The most distinctive residue of this site was a proline, held in a loop between an aspartate and a glycine and touched by both chains of the antibody described here. The target was a helix-turn-helix protein from Pseudomonas, a fold best known for binding DNA. The structures and the binding effects alike were computed, and however plausible, none was measured.

Target sequence: MDVKQAFGIALRNARKRQKLTQEDFSIVSSRTYLSCLERGTKAVSLEKVVELTERLGIHPLALIVETFLVIDPGLDLEQLVDSVKSEMKKPS

Starting antibody, heavy (H:) and light (L:) variable domains: VH: QVQLVESGGGLVQPGGSLRLSCAASGFTFSSYGMSWVRQAPGKGLEWVSAIRGDLGVTYYADSVKGRFTISRDNSKNTLYLQMNSLRAEDTAVYYCARINYSSGSGSFFDVWGQGTLVTVSS VL: QSALTQPASVSGSPGQSITISCTGTSSEVGSIDYVSWYQQHPGKAPKLMIYGVNKRPSGVSNRFSGSKSGNTASLTISGLQAGDEADYYCSSKSYYTSNFVFGTGTKVEIK

The proline is P73, and residues are numbered sequentially along each chain. Around P73 lay the loop residues M1, D72, G74 and L75, flanked by helix residues such as E66, L69, V70 and Q79. In CDR-H2, H:R52 hydrogen-bonded to the backbone of L69, D72 and L75, H:L55 and H:V57 covered greasy helix positions, and H:Y59 lay against M1, V70 and P73. In CDR-H3, H:Y101 rested on D72, G74, L75 and Q79, while H:S107 hydrogen-bonded to D72 and to the backbone of G74. In CDR-L3, L:K93, L:S98 and L:F100 closed over P73. In each trial, mutations were made to the best design so far, the parent.

Trial 1: light-chain positions 95 and 96

On this prediction, L:Y95->L + L:Y96->M would make binding no different, so the parent was kept. Both residues sit in CDR-L3. Y95 had only grazed F68 and I71, and L95 grazed V3 and I71. M96 did more, resting on V3 and pairing with it backbone to backbone. L:K93 also gained a hydrogen bond to the backbone of I71, but L:S98 lost its contact with P73. Perhaps these gains and losses balanced.

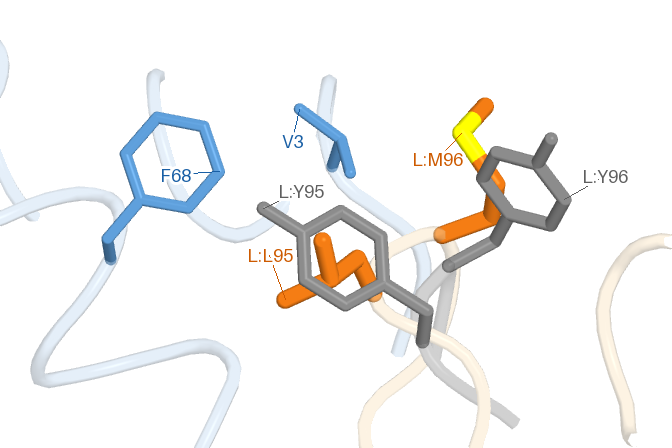
L:Y95->L and L:Y96->M near target residues V3 and F68, with old side chains in gray, new ones in orange and the target in blue. The close-ups each come from a single predicted structure, whose polar contacts are dashed; the text goes by what most predictions agree on, which may be fewer bonds.

Trial 2: heavy-chain positions 101 and 103

The model said that H:Y101->H + H:S103->N strengthened the interface with the target, and both mutations were carried forward. In CDR-H3, Y101 had made broad contact without a hydrogen bond. H101 kept its contact with G74, L75 and Q79 and hydrogen-bonded to D72 and Q79, and its own backbone bonded to Q79 too. S103 had merely grazed S83, whereas N103 hydrogen-bonded to the backbone of Q79. The likely benefit was polar side chains meeting polar partners, though the two mutations were not separated.

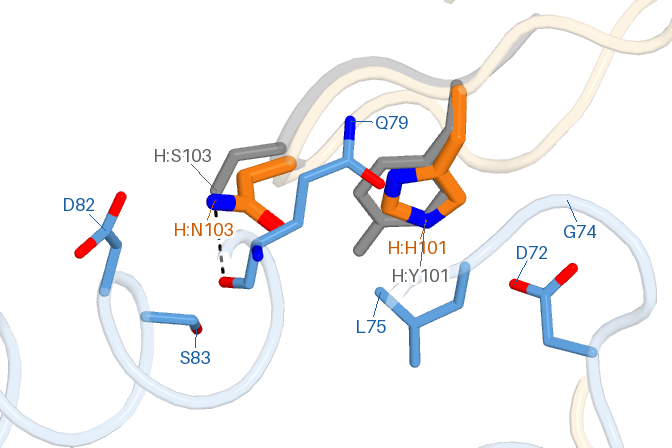
H:Y101->H and H:S103->N beside target residues D72, G74, L75, Q79, D82 and S83.

Trial 3: heavy-chain position 107 and light-chain position 95

H:S107->M + L:Y95->M made binding far weaker, by prediction, and neither mutation was kept. S107 had hydrogen-bonded to D72 and to the backbone of G74. M107 lay against D72, G74 and L75 but made neither bond, and H:N103 lost its bond to Q79. M95 still only grazed I71. New links from L:K93 to D72, a salt bridge, and from L:Y96 to V3 did not rescue the design. A plausible reason is that methionine's nonpolar side chain could not replace serine's polar one beside a charged aspartate.

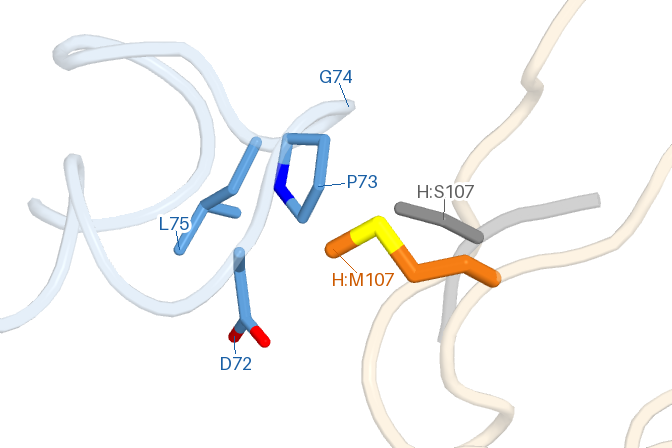
H:S107->M beside target residues D72, P73, G74 and L75.

Trial 4: heavy-chain position 101 and light-chain positions 93 and 99

The H:H101->L + L:K93->V + L:N99->Q variant was a drop: it was predicted to bind the target far worse. The model could not settle on a trustworthy placement, so there were no new contacts to read. In the parent, H101 had bonded to D72 and Q79, L:K93 had rested on D72 and P73, and L:N99 had grazed M1. Leucine cannot make the side-chain hydrogen bonds of histidine, which may have contributed, but three mutations came together.

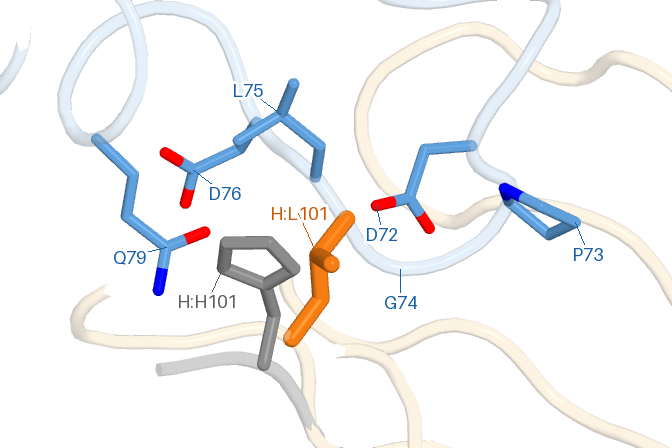
H:H101->L, laid onto the earlier design's pose, near target residues D72, P73, G74, L75, D76 and Q79.

Trial 5: heavy-chain positions 57 and 59

On this prediction, H:V57->L + H:Y59->P would make binding far weaker, and the parent stayed in place. Both positions are in CDR-H2. V57 had covered V70, while Y59 had touched M1, V70 and P73 and hydrogen-bonded to the backbone of V70. The variant's placement was too uncertain to interpret. Leucine stays greasy, but proline has neither tyrosine's aromatic ring nor its hydroxyl, so the change at 59 is the more obvious suspect, though not a proven one.

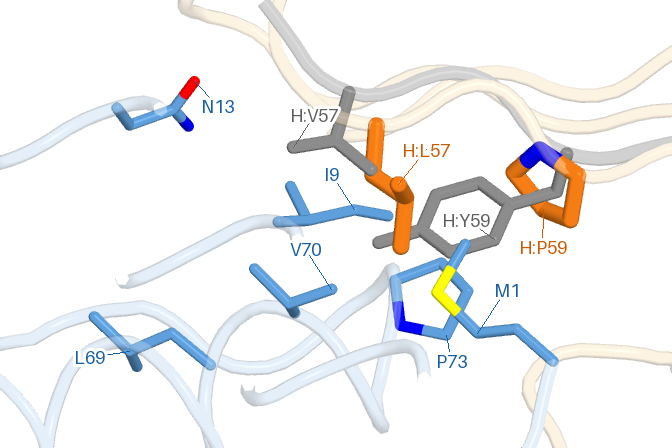
H:V57->L and H:Y59->P, laid onto the earlier design's pose, near target residues M1, I9, N13, L69, V70 and P73.

Trial 6: heavy-chain positions 101 and 107 and light-chain position 97

The model said that H:H101->L + H:S107->R + L:T97->I greatly weakened the interface with the target, and all three were dropped. H101 and S107 had both hydrogen-bonded to D72, while L:T97 had only grazed M1 and I71. No reliable arrangement emerged for the new side chains. Arginine's positive charge might have been expected to suit D72, so its much greater size than serine's may have been the problem.

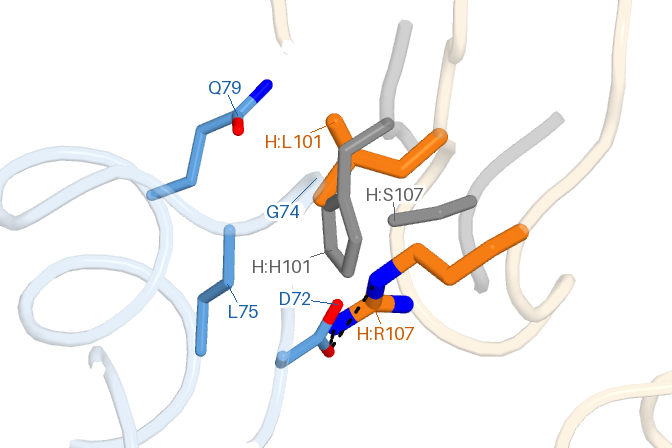
H:H101->L and H:S107->R near target residues D72, G74, L75 and Q79.

Trial 7: heavy-chain position 103 and light-chain positions 96 and 98

H:N103->F + L:Y96->F + L:S98->D made binding far weaker, by prediction, and the parent was retained. N103 had hydrogen-bonded to the backbone of Q79. S98 had paired backbone to backbone with M1, and its side chain had bonded to the backbone of I71. Y96 had made only light contacts. The modelled variant gave no dependable view of the interface. Phenylalanine at 103 could not repeat asparagine's side-chain hydrogen bond, one possible cost among three mutations.

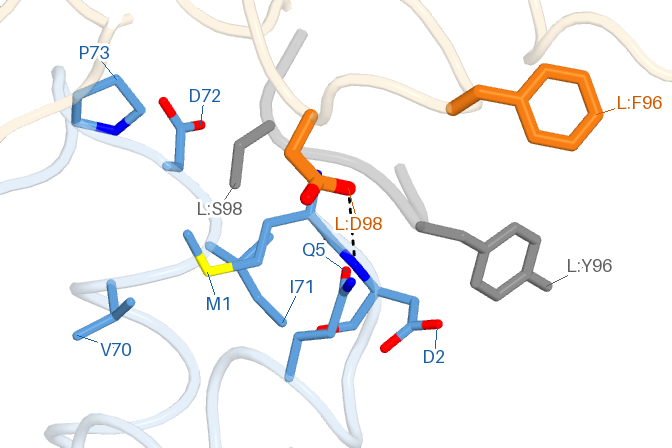
L:S98->D and L:Y96->F near target residues M1, D2, Q5, V70, I71, D72 and P73.

Trial 8: light-chain positions 97 and 98

The L:T97->V + L:S98->F variant was a drop: it was predicted to bind the target far worse. V97 grazed M1 and I71 just as T97 had. F98 kept the backbone pairing with M1 and spread over M1 and I71, but S98's side-chain bond to the I71 backbone was gone, as was H:N103's bond to Q79. Phenylalanine added greasy contact but could not make serine's polar bond, which may be why the extra contact did not pay.

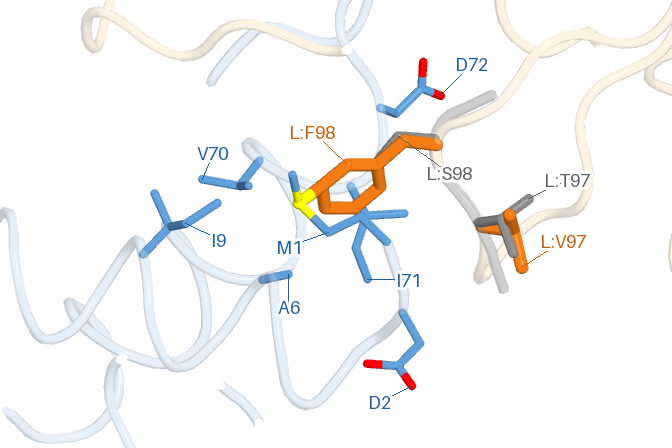
L:S98->F and L:T97->V near target residues M1, D2, A6, I9, V70, I71 and D72.

Trial 9: light-chain positions 95 and 98

On this prediction, L:Y95->W + L:S98->E would make binding far weaker, so neither mutation was adopted. W95, though large, merely grazed I71. E98 kept the backbone pairing with M1 and lay against it, but lost the side-chain bond to I71. L:K93 gained a bond to the I71 backbone while losing its contact with D72, and H:N103 again lost its bond to Q79. These modest shifts do not fully explain so large a predicted loss.

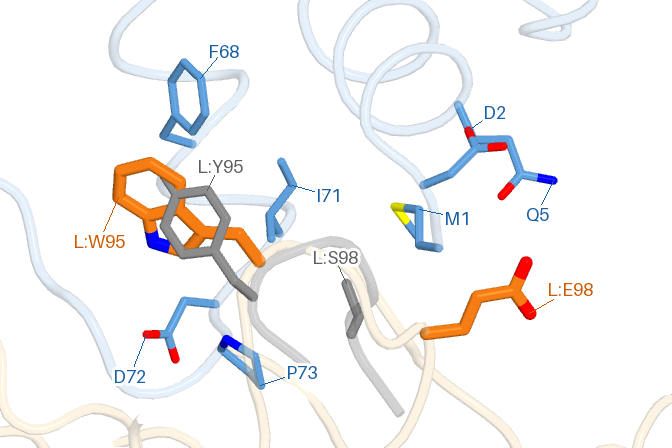
L:S98->E and L:Y95->W near target residues M1, D2, Q5, F68, I71, D72 and P73.

Trial 10: heavy-chain position 57 and light-chain positions 96 and 98

The model said that H:V57->M + L:Y96->S + L:S98->F greatly weakened the interface with the target, and the parent was unchanged. V57 had covered V70, Y96 had made light contacts, and S98 had held M1 and I71. With no credible placement, the contacts cannot say which change mattered. F98 had also appeared in Trial 8's weaker design, so its bulk is a reasonable suspect.

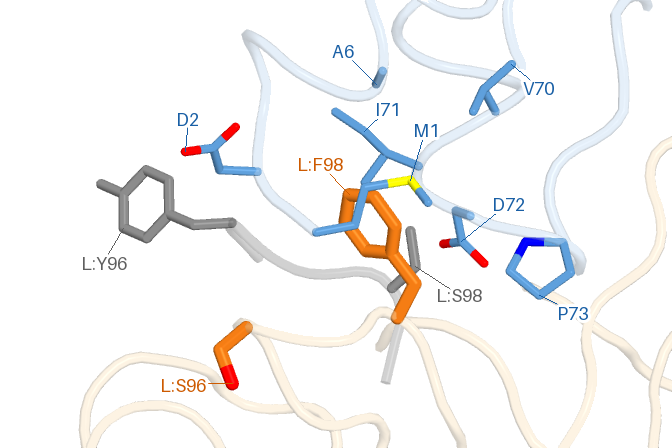
L:S98->F and L:Y96->S near target residues M1, D2, A6, V70, I71, D72 and P73.

Trial 11: heavy-chain positions 55 and 99 and light-chain position 100

H:L55->K + H:I99->V + L:F100->Y made binding far weaker, by prediction, and none was carried forward. L55 had rested on E66 and L69, I99 had grazed P73 and G74, and F100 had covered P73. The model offered no firm pose. Lysine could in principle attract E66, but its charge suits greasy L69 poorly, which may have mattered more.

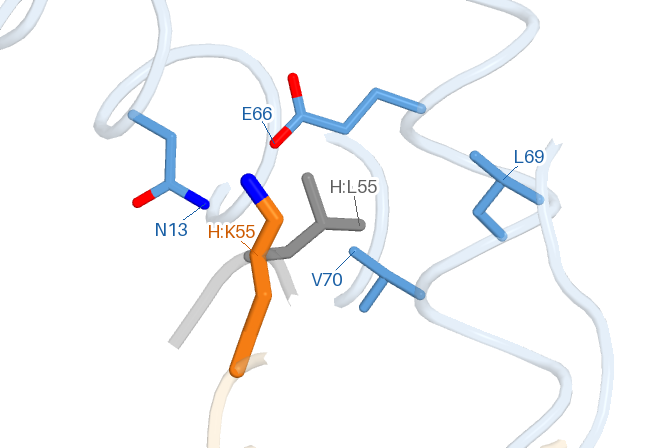
H:L55->K near target residues N13, E66, L69 and V70.

Trial 12: heavy-chain positions 52 and 59

The H:R52->L + H:Y59->L variant was a drop: it was predicted to bind the target far worse. R52 had hydrogen-bonded to the backbone of L69, D72 and L75, and Y59 to that of V70. The new arrangement could not be trusted in detail. Neither leucine can form side-chain hydrogen bonds, so losing those links is a likely contributor.

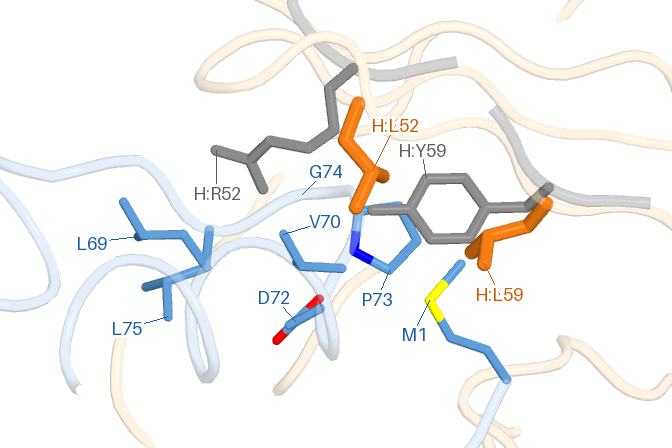
H:R52->L and H:Y59->L, laid onto the earlier design's pose, near target residues M1, L69, V70, D72, P73, G74 and L75.

Trial 13: heavy-chain position 53 and light-chain position 95

On this prediction, H:G53->K + L:Y95->S would make binding stronger, and the pair joined the parent. G53, in CDR-H2, had made no steady contact. K53 reached D76 and formed a salt bridge with it. S95 still grazed I71 but no longer F68. L:S98's side chain exchanged its bond to the I71 backbone for one to the M1 backbone, and it now rested on I71. Opposite charges at K53 and D76 probably helped, although S95 was never tested apart from K53.

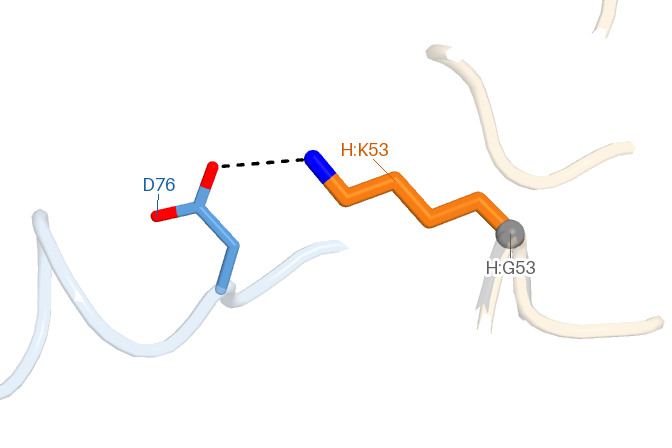
H:G53->K beside target residue D76.

Trial 14: heavy-chain position 59 and light-chain positions 98 and 100

The model said that H:Y59->M + L:S98->W + L:F100->Y greatly weakened the interface with the target, and the parent was kept. M59 still touched M1 and P73 but lost V70 entirely. W98 rested on I71 but lost both hydrogen bonds to M1. Y100 still covered P73. H:A50 and H:I99 gained contact with P73, while L:K93 lost its contacts with D72 and P73, and H:K53 lay less closely against D76. Methionine has no hydroxyl with which to replace tyrosine's bond to V70, a probable part of the loss.

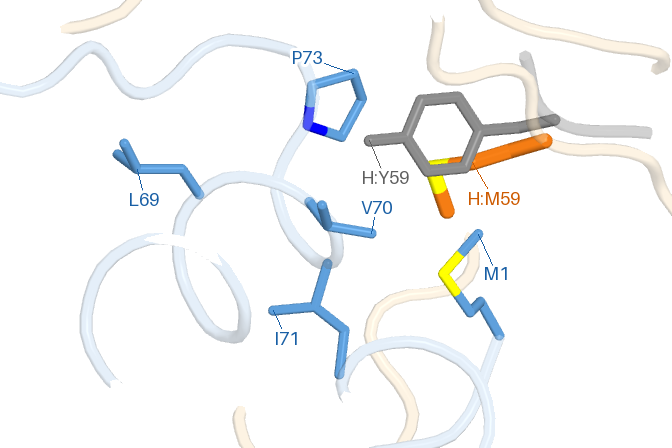
H:Y59->M near target residues M1, L69, V70, I71 and P73.

Trial 15: heavy-chain position 57 and light-chain position 100

H:V57->M + L:F100->Y made binding weaker, by prediction, and both were set aside. The new side chains kept their predecessors' contacts, M57 with I9 and V70 and Y100 with P73. H:N103 gained a hydrogen bond to S83, and L:Y96 paired with the backbone of V3. Nearby, however, H:L55 lost its backbone bond to N13 and its contacts with E66 and L69. Methionine is longer than valine and may have disturbed this neighbor.

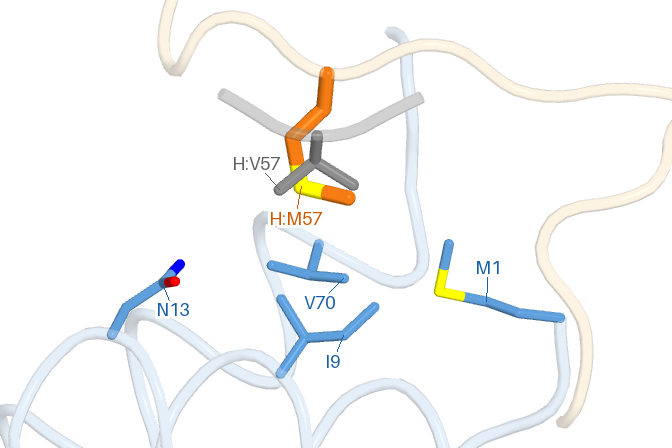
H:V57->M near target residues M1, I9, N13 and V70.

Trial 16: heavy-chain positions 33 and 102 and light-chain position 96

The H:G33->A + H:S102->V + L:Y96->S variant was a keeper: it was predicted to bind the target better, and all three mutations were carried forward. A33, in CDR-H1, newly grazed P73 and G74. V102 grazed Q79 as S102 had, and S96 kept Y96's light contacts. Meanwhile H:S107 lost its bond to the G74 backbone, and L:S98 lost its contact with P73. The listed contacts do not explain the gain, nor do they show which mutation supplied it.

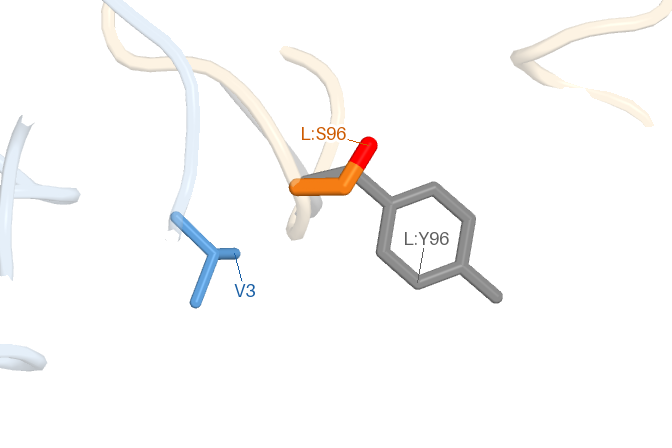
L:Y96->S near target residue V3.

The final design

The parent after Trial 16 was the best design overall, predicted to bind far better than the start. It carried H:G33->A, H:G53->K, H:Y101->H, H:S102->V, H:S103->N, L:Y95->S and L:Y96->S.

Final antibody, heavy and light variable domains: VH: QVQLVESGGGLVQPGGSLRLSCAASGFTFSSYAMSWVRQAPGKGLEWVSAIRKDLGVTYYADSVKGRFTISRDNSKNTLYLQMNSLRAEDTAVYYCARINHVNGSGSFFDVWGQGTLVTVSS VL: QSALTQPASVSGSPGQSITISCTGTSSEVGSIDYVSWYQQHPGKAPKLMIYGVNKRPSGVSNRFSGSKSGNTASLTISGLQAGDEADYYCSSKSSSTSNFVFGTGTKVEIK

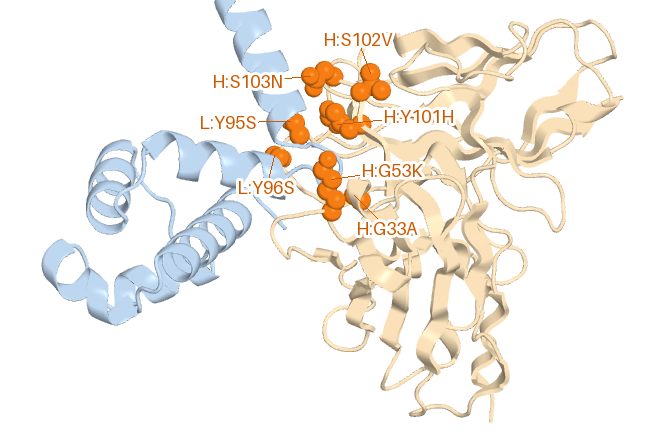
The whole final complex, with the target in pale blue, the binder in pale orange and the side chains that differ from the start as orange spheres.

What this target wants from a binder

The predictions favor a polar and charged frame around a greasy center. H:R52 should stay a long, hydrogen-bonding side chain that reaches the backbone of L69, D72 and L75. H:Y59 should stay aromatic with a hydroxyl, since proline, leucine and methionine all appeared in far weaker designs. H:L55 and H:V57 call for greasy side chains, compact at 57, where leucine and methionine both came with losses.

Near D72 and Q79, the predictions favor histidine at H:101, asparagine at H:103 and small, polar serine at H:107. A lysine at H:53 suits D76, and L:K93 likewise places a positive charge near D72. L:S98 is best left small and polar beside M1 and I71, because aspartate, glutamate, phenylalanine and tryptophan all featured in far weaker designs. L:F100 covers P73 well. Tyrosine kept that contact where it could be seen, so its part in three weaker designs is unresolved.

L:95 and L:96 touch the target lightly and seem more tolerant, with serine present at both in the final design. The main things to avoid are greasy replacements for hydrogen-bonding residues and bulk at H:107 or L:98. These lessons remain tentative, because every trial changed at least two positions at once.